Interviewer: What chemical problem does this site pose?

Designer: The target is a YagK/YfjJ domain-containing protein from Shewanella, possibly one domain of a longer chain. Its surface here mixes tyrosines and a methionine with charged and polar groups. A binder has to cover the greasy parts without stranding polar ones away from water.

Interviewer: The target sequence is: MNTMIDQLLTALDHYSKILLVRFDLHVYTETPNNSLISKYRKTLLRYLDKHYQSKVWFFWVREQTPRSDKAHYHCFILLNGHKAKSGWGAFQQVQKACYMYPDTSARLPESASYKVERKGLKGLDSAILRISYLAKNYSKELTPNKVKRFQTSSSRA

The starting design, a 63-residue minibinder, is: MTFEEFSDLLIDAIFDPRLFKAMKKSGMTAKHLYAAFEEKAAENPDLDFDEFIEQFIEEIERQ

What kind of evidence do we have?

Designer: Every structure and every change in binding here is computed, not measured. The starting design, our first lead, has no reliable placement on the target.

Interviewer: The first round makes the binder mutation Phe20→Asp. Any predicted binding benefit?

Designer: None; it is a predicted liability. An aromatic ring in the second helix becomes a small, negatively charged group. Neither version docks convincingly, so contacts can't explain the drop.

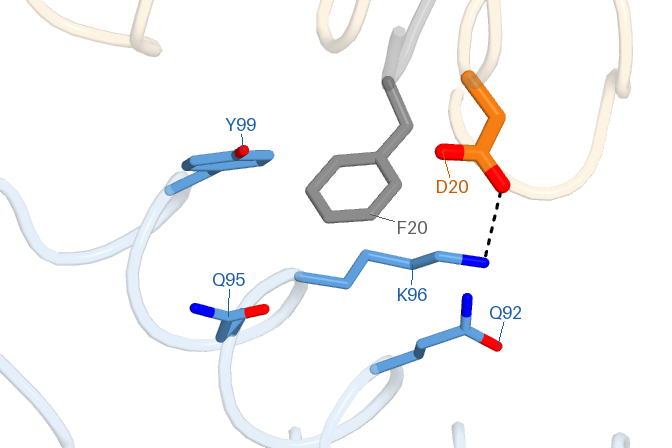
Phe20→Asp near target Gln92, Gln95, Lys96 and Tyr99, with the old side chain gray, the new one orange and target residues blue. In every panel, a dashed line is a polar contact in that particular model; the text counts only contacts that most of the models share.

Interviewer: In the model, does Phe15→Lys tighten or loosen the complex?

Designer: It loosens the modelled complex. The first helix trades a ring for a flexible, positively charged side chain, but the placement remains too uncertain to give a reason.

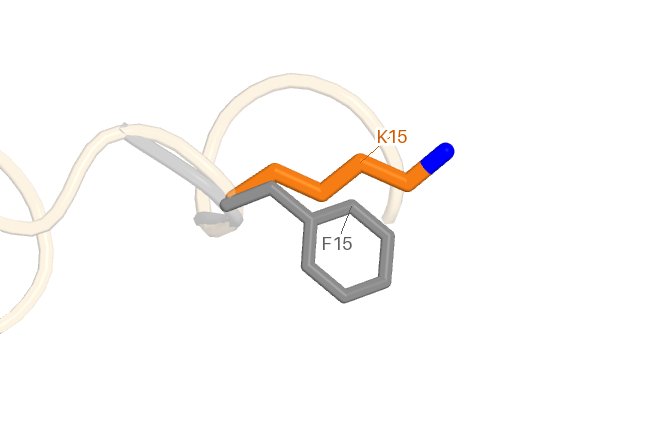
Phe15→Lys, with the old binder laid onto the new pose and no target residue close enough to draw.

Interviewer: True or false: Ala30→Gly strengthens predicted binding.

Designer: False; predicted binding gets weaker. Glycine generally destabilizes helices and might unsettle the third helix here, though there are no trustworthy contacts to check.

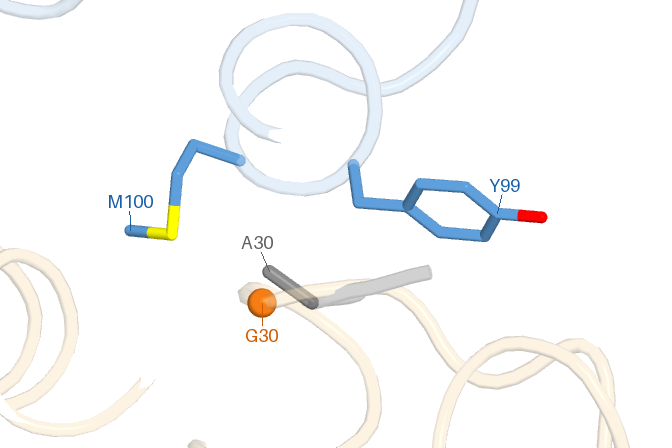
Ala30→Gly near target Tyr99 and Met100.

Interviewer: Does Met23→Phe help or hurt?

Designer: It hurts, by prediction. This position in the second helix stays hydrophobic but becomes bulkier and stiffer. The binder still finds no definite place, so the cause is unclear.

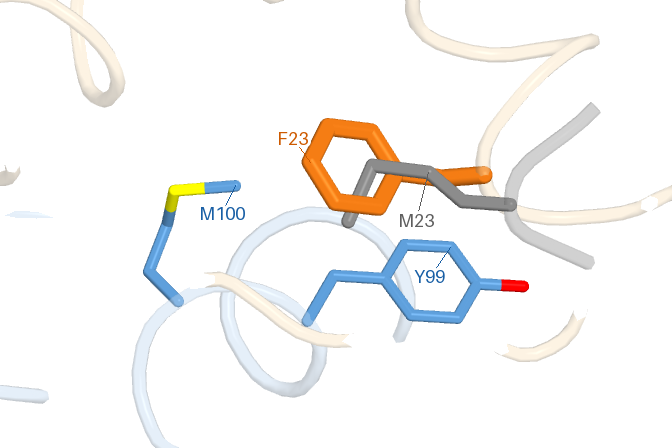
Met23→Phe near target Tyr99 and Met100.

Interviewer: True or false: Met28→Phe makes it a weaker binder.

Designer: True, it is predicted to be weaker. This is the same substitution in the loop between the second and third helices, again without a dependable pose to explain it. The starting design remains the current lead.

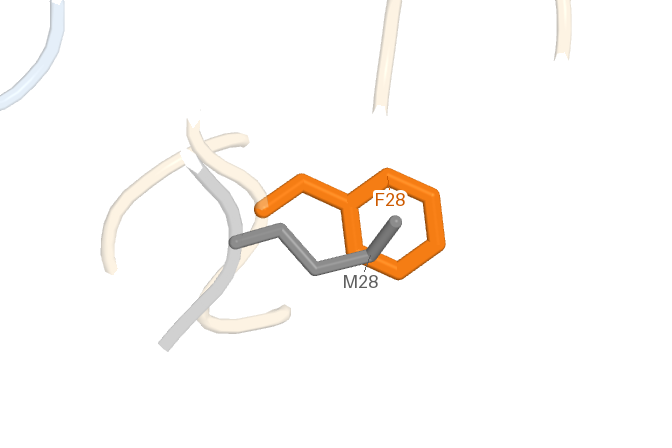
Met28→Phe, with no target residue close enough to draw.

Interviewer: Any benefit from Thr29→Asn, next door?

Designer: Yes, a large predicted benefit. The binder now docks confidently, with Asn29 resting against the target's Tyr99 and Pro102. Asparagine can adopt backbone angles that are awkward for the branched threonine, so it may let this loop fit the target. That is an inference, since there is no reliable earlier pose to compare. This becomes the current lead.

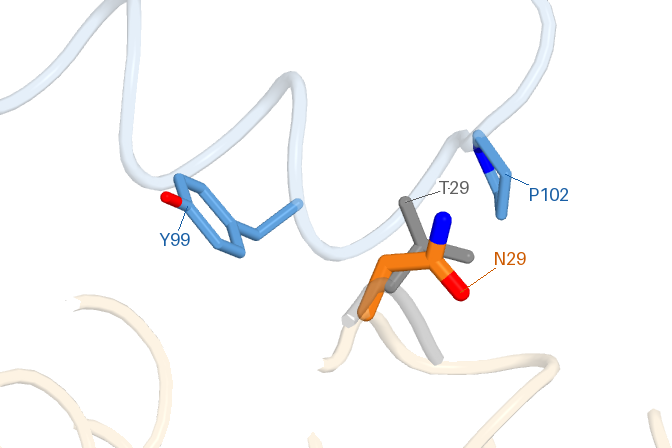
Thr29→Asn with target Tyr99 and Pro102.

Interviewer: Does Lys31→Tyr tighten or loosen the modelled complex?

Designer: It tightens it in the model. Lys31, in the third helix, lies against the target's Pro102. Tyrosine keeps that contact and adds contact and a hydrogen bond with target Asp103, while the binder's Ala30 also comes to touch Pro102. Aromatic rings sit well against proline, and tyrosine carries a hydroxyl too, which plausibly suits this pair of neighbours. The mutation is carried forward.

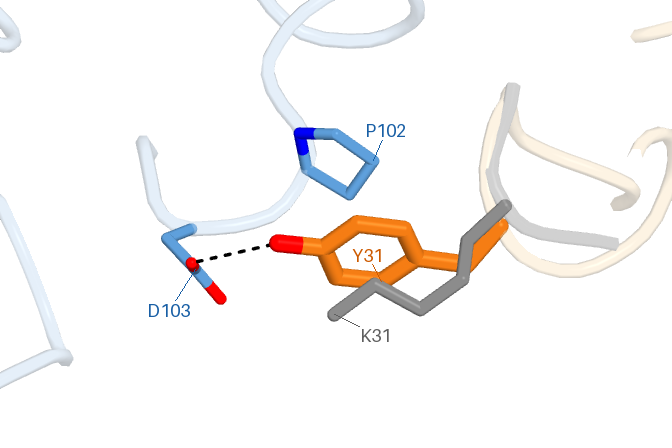
Lys31→Tyr with target Pro102 and Asp103.

Interviewer: True or false: Ile11→Lys strengthens predicted binding.

Designer: False; predicted binding gets much weaker. Ile11, in the first helix, nestles against target Thr43, Tyr47 and Met100. Lysine keeps the Met100 contact and a backbone hydrogen bond to Tyr47, and it touches and hydrogen-bonds to Tyr101. The binder's Phe20 also reaches target Gln92. But the packing against Thr43 and Tyr47 is gone, and the new contacts apparently can't replace it.

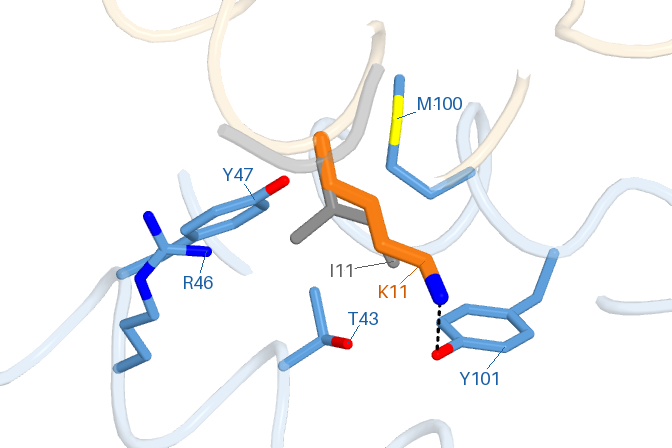
Ile11→Lys with target Thr43, Arg46, Tyr47, Met100 and Tyr101.

Interviewer: Does Asn29→Tyr help or hurt?

Designer: It hurts badly in the prediction. Asparagine's fit against target Tyr99 and Pro102 gives way to an uncertain placement of the whole binder. The ring may be too large here. Size can't be everything, though, because the compact threonine also fares poorly.

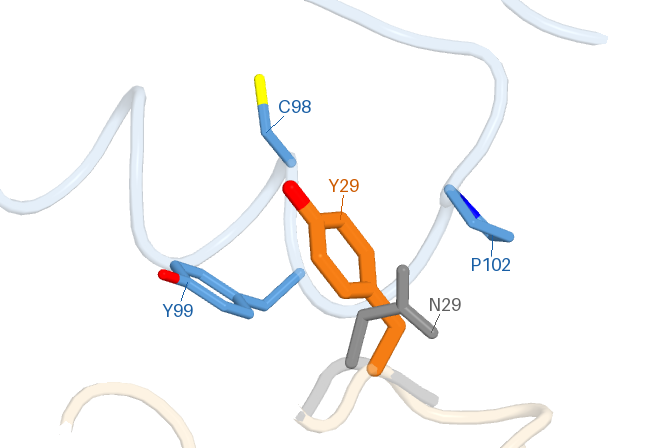
Asn29→Tyr near target Cys98, Tyr99 and Pro102.

Interviewer: True or false: Phe20→Ser makes it a weaker binder.

Designer: True, it is predicted to be far weaker. In the current lead, Phe20 lies against target Lys96 and Tyr99, and with serine the binder no longer docks reliably. Lysine's hydrocarbon stem and tyrosine's ring probably need a broad nonpolar partner, which would also fit the earlier result with aspartate.

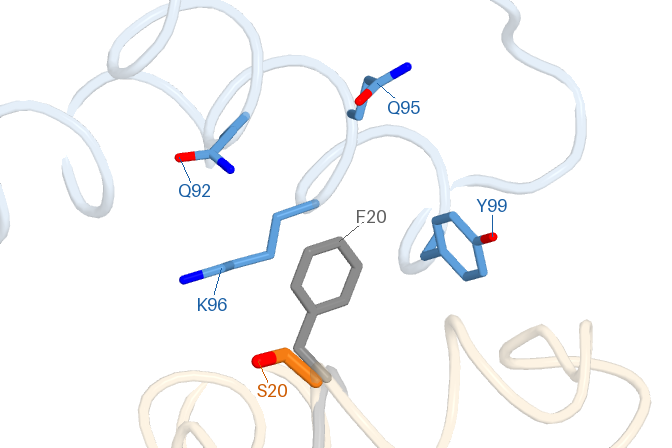
Phe20→Ser, with the variant laid onto the earlier design's pose, near target Gln92, Gln95, Lys96 and Tyr99.

Interviewer: Any predicted benefit from Ile11→Leu?

Designer: None; it is a major predicted liability. Isoleucine's contacts with target Thr43, Tyr47 and Met100 give way to no dependable pose at all. Leucine is the same size and similarly greasy, but branches farther from the backbone. Taken with lysine, this suggests the spot needs isoleucine's particular shape.

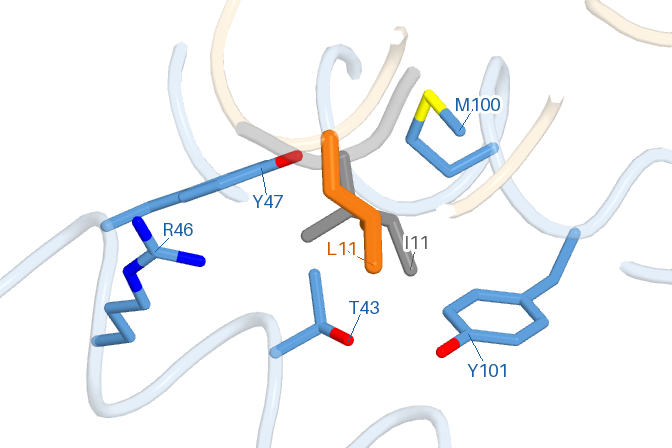
Ile11→Leu near target Thr43, Arg46, Tyr47, Met100 and Tyr101.

Interviewer: Does Leu10→Ile tighten or loosen the modelled complex?

Designer: It loosens the modelled complex considerably. Leu10, in the first helix, touches target Met100, and with isoleucine the docking becomes uncertain. Branching nearer the backbone may disturb that fit or the helix itself.

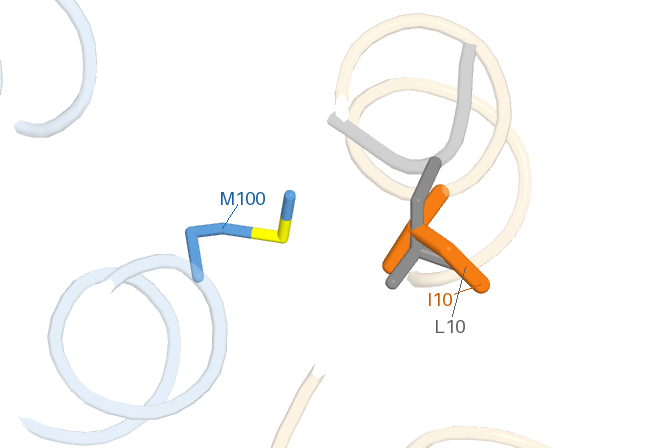
Leu10→Ile near target Met100.

Interviewer: True or false: Phe15→Asn strengthens predicted binding.

Designer: True, predicted binding improves. Phe15 leans on target Tyr47 and Lys50. Asparagine keeps both contacts and adds a hydrogen bond to Lys96. Elsewhere, the binder's Lys24 gains a hydrogen bond to target Gln92, while its Met23 loses contact with Met100 and its Ala30 with Pro102. A neutral amide that accepts hydrogen bonds probably suits a spot between two target lysines, whereas the lysine tried earlier would add like charge. This is now the current lead.

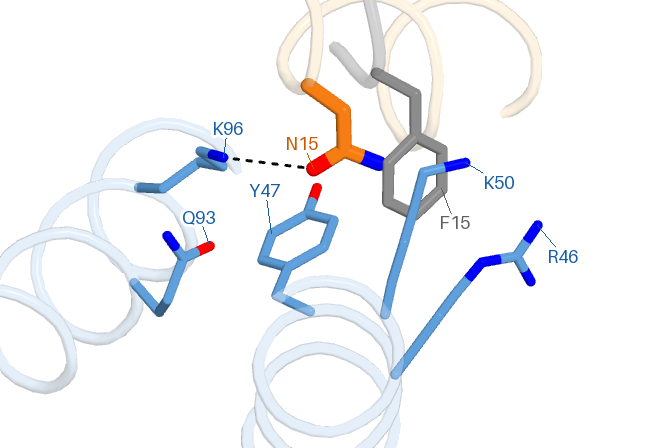
Phe15→Asn with target Arg46, Tyr47, Lys50, Gln93 and Lys96.

Interviewer: Does Asp12→Trp help or hurt?

Designer: It hurts greatly, by prediction. Asp12, in the first helix, forms a salt bridge with target Arg46. Tryptophan merely lies against that arginine, and the binder's Ile11 loses its packing against Thr43 and Tyr47. The charge pair may help seat the helix.

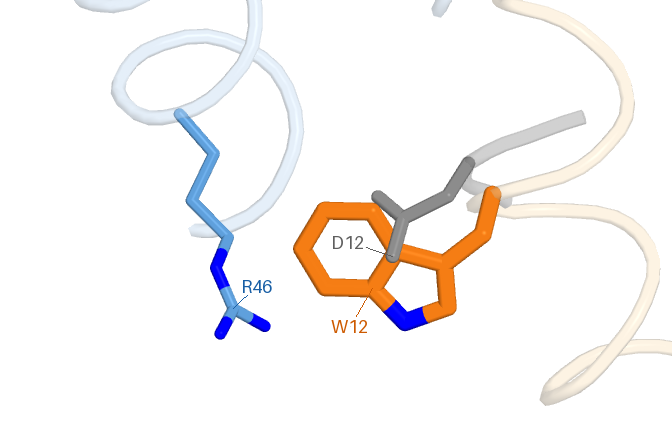
Asp12→Trp with target Arg46.

Interviewer: True or false: Ile11→Lys, now with Asn15 present, makes it a weaker binder.

Designer: True, it is again predicted to be far weaker. Lysine retains the Met100 contact and the backbone bond to Tyr47, and hydrogen-bonds to Tyr101, but gives up isoleucine's packing against Thr43 and Tyr47. The binder's Asn15 also slips away from target Lys50. Once more, a polar contact seems a poor trade for a snug fit.

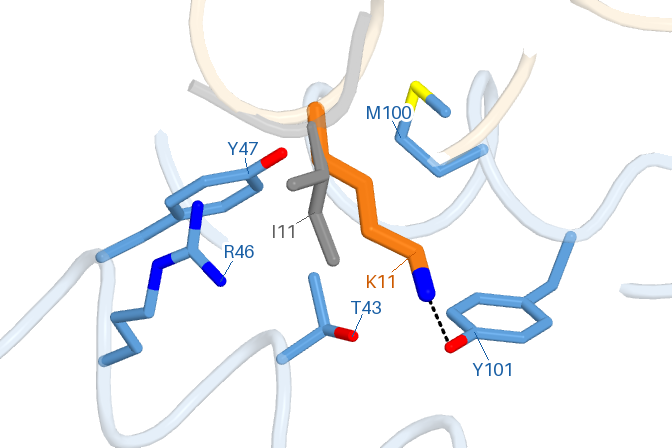
Ile11→Lys in the Asn15 design, with target Thr43, Arg46, Tyr47, Met100 and Tyr101.

Interviewer: Any predicted benefit from Asp12→Ser?

Designer: None; it is a large predicted liability. The salt bridge to target Arg46 becomes a plain hydrogen bond, and the binder's Ile11 loses contact with Thr43. Since both a small and a large neutral residue fare badly, the negative charge probably matters.

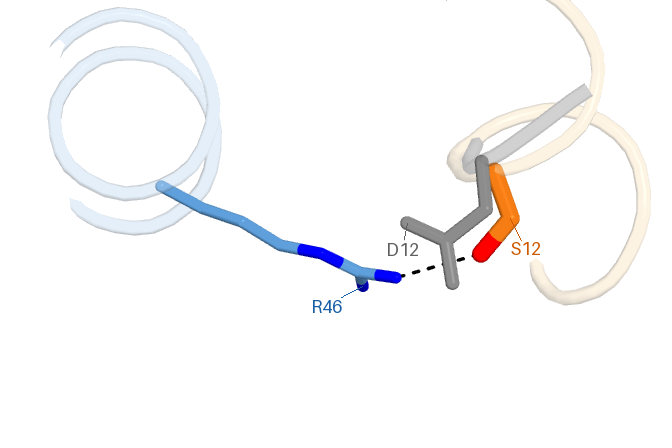
Asp12→Ser with target Arg46.

Interviewer: Which design is best overall?

Designer: The one carrying Phe15→Asn + Thr29→Asn + Lys31→Tyr. It is predicted to bind far better than the start, with a confidently modelled interface.

Its sequence is: MTFEEFSDLLIDAINDPRLFKAMKKSGMNAYHLYAAFEEKAAENPDLDFDEFIEQFIEEIERQ

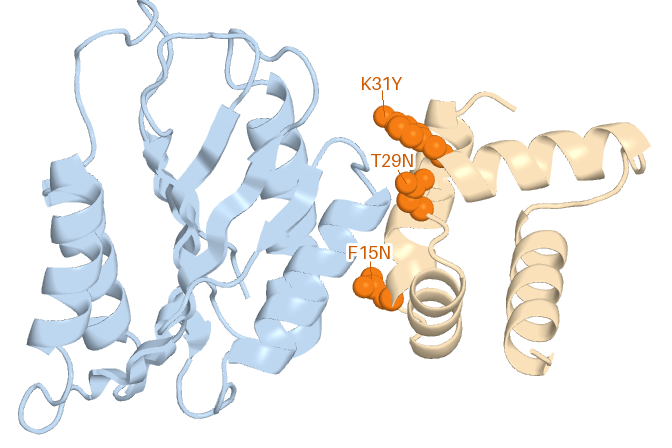
The final complex, with the target pale blue, the binder pale orange and the side chains that differ from the start as orange spheres.

Interviewer: So what does this target want from a binder?

Designer: The predictions favor closely fitted hydrophobic side chains around the target's Tyr47, Tyr99 and Met100. On the binder, that means leucine at 10, isoleucine at 11 and a phenyl ring at 20. Ile14, never varied, joins them against Tyr47, Lys96 and Met100, while Met23 and Lys24 lean on Tyr99.

Around that core, they favor matched polar groups: a negative charge at 12 for target Arg46, a neutral amide at 15 for Lys96, and tyrosine at 31 for Pro102 and Asp103. Asparagine at 29 brings the confident docking, next to Ala30, whose backbone hydrogen-bonds to that of target Tyr99.

They disfavor interchanging leucine and isoleucine at 10 or 11, lysine at 11, small polar residues at 20, threonine or tyrosine at 29, and losing the charge at 12. With less certainty, because those rounds lack a reliable pose, they also argue against lysine at 15, glycine at 30 and phenylalanine at 23 or 28.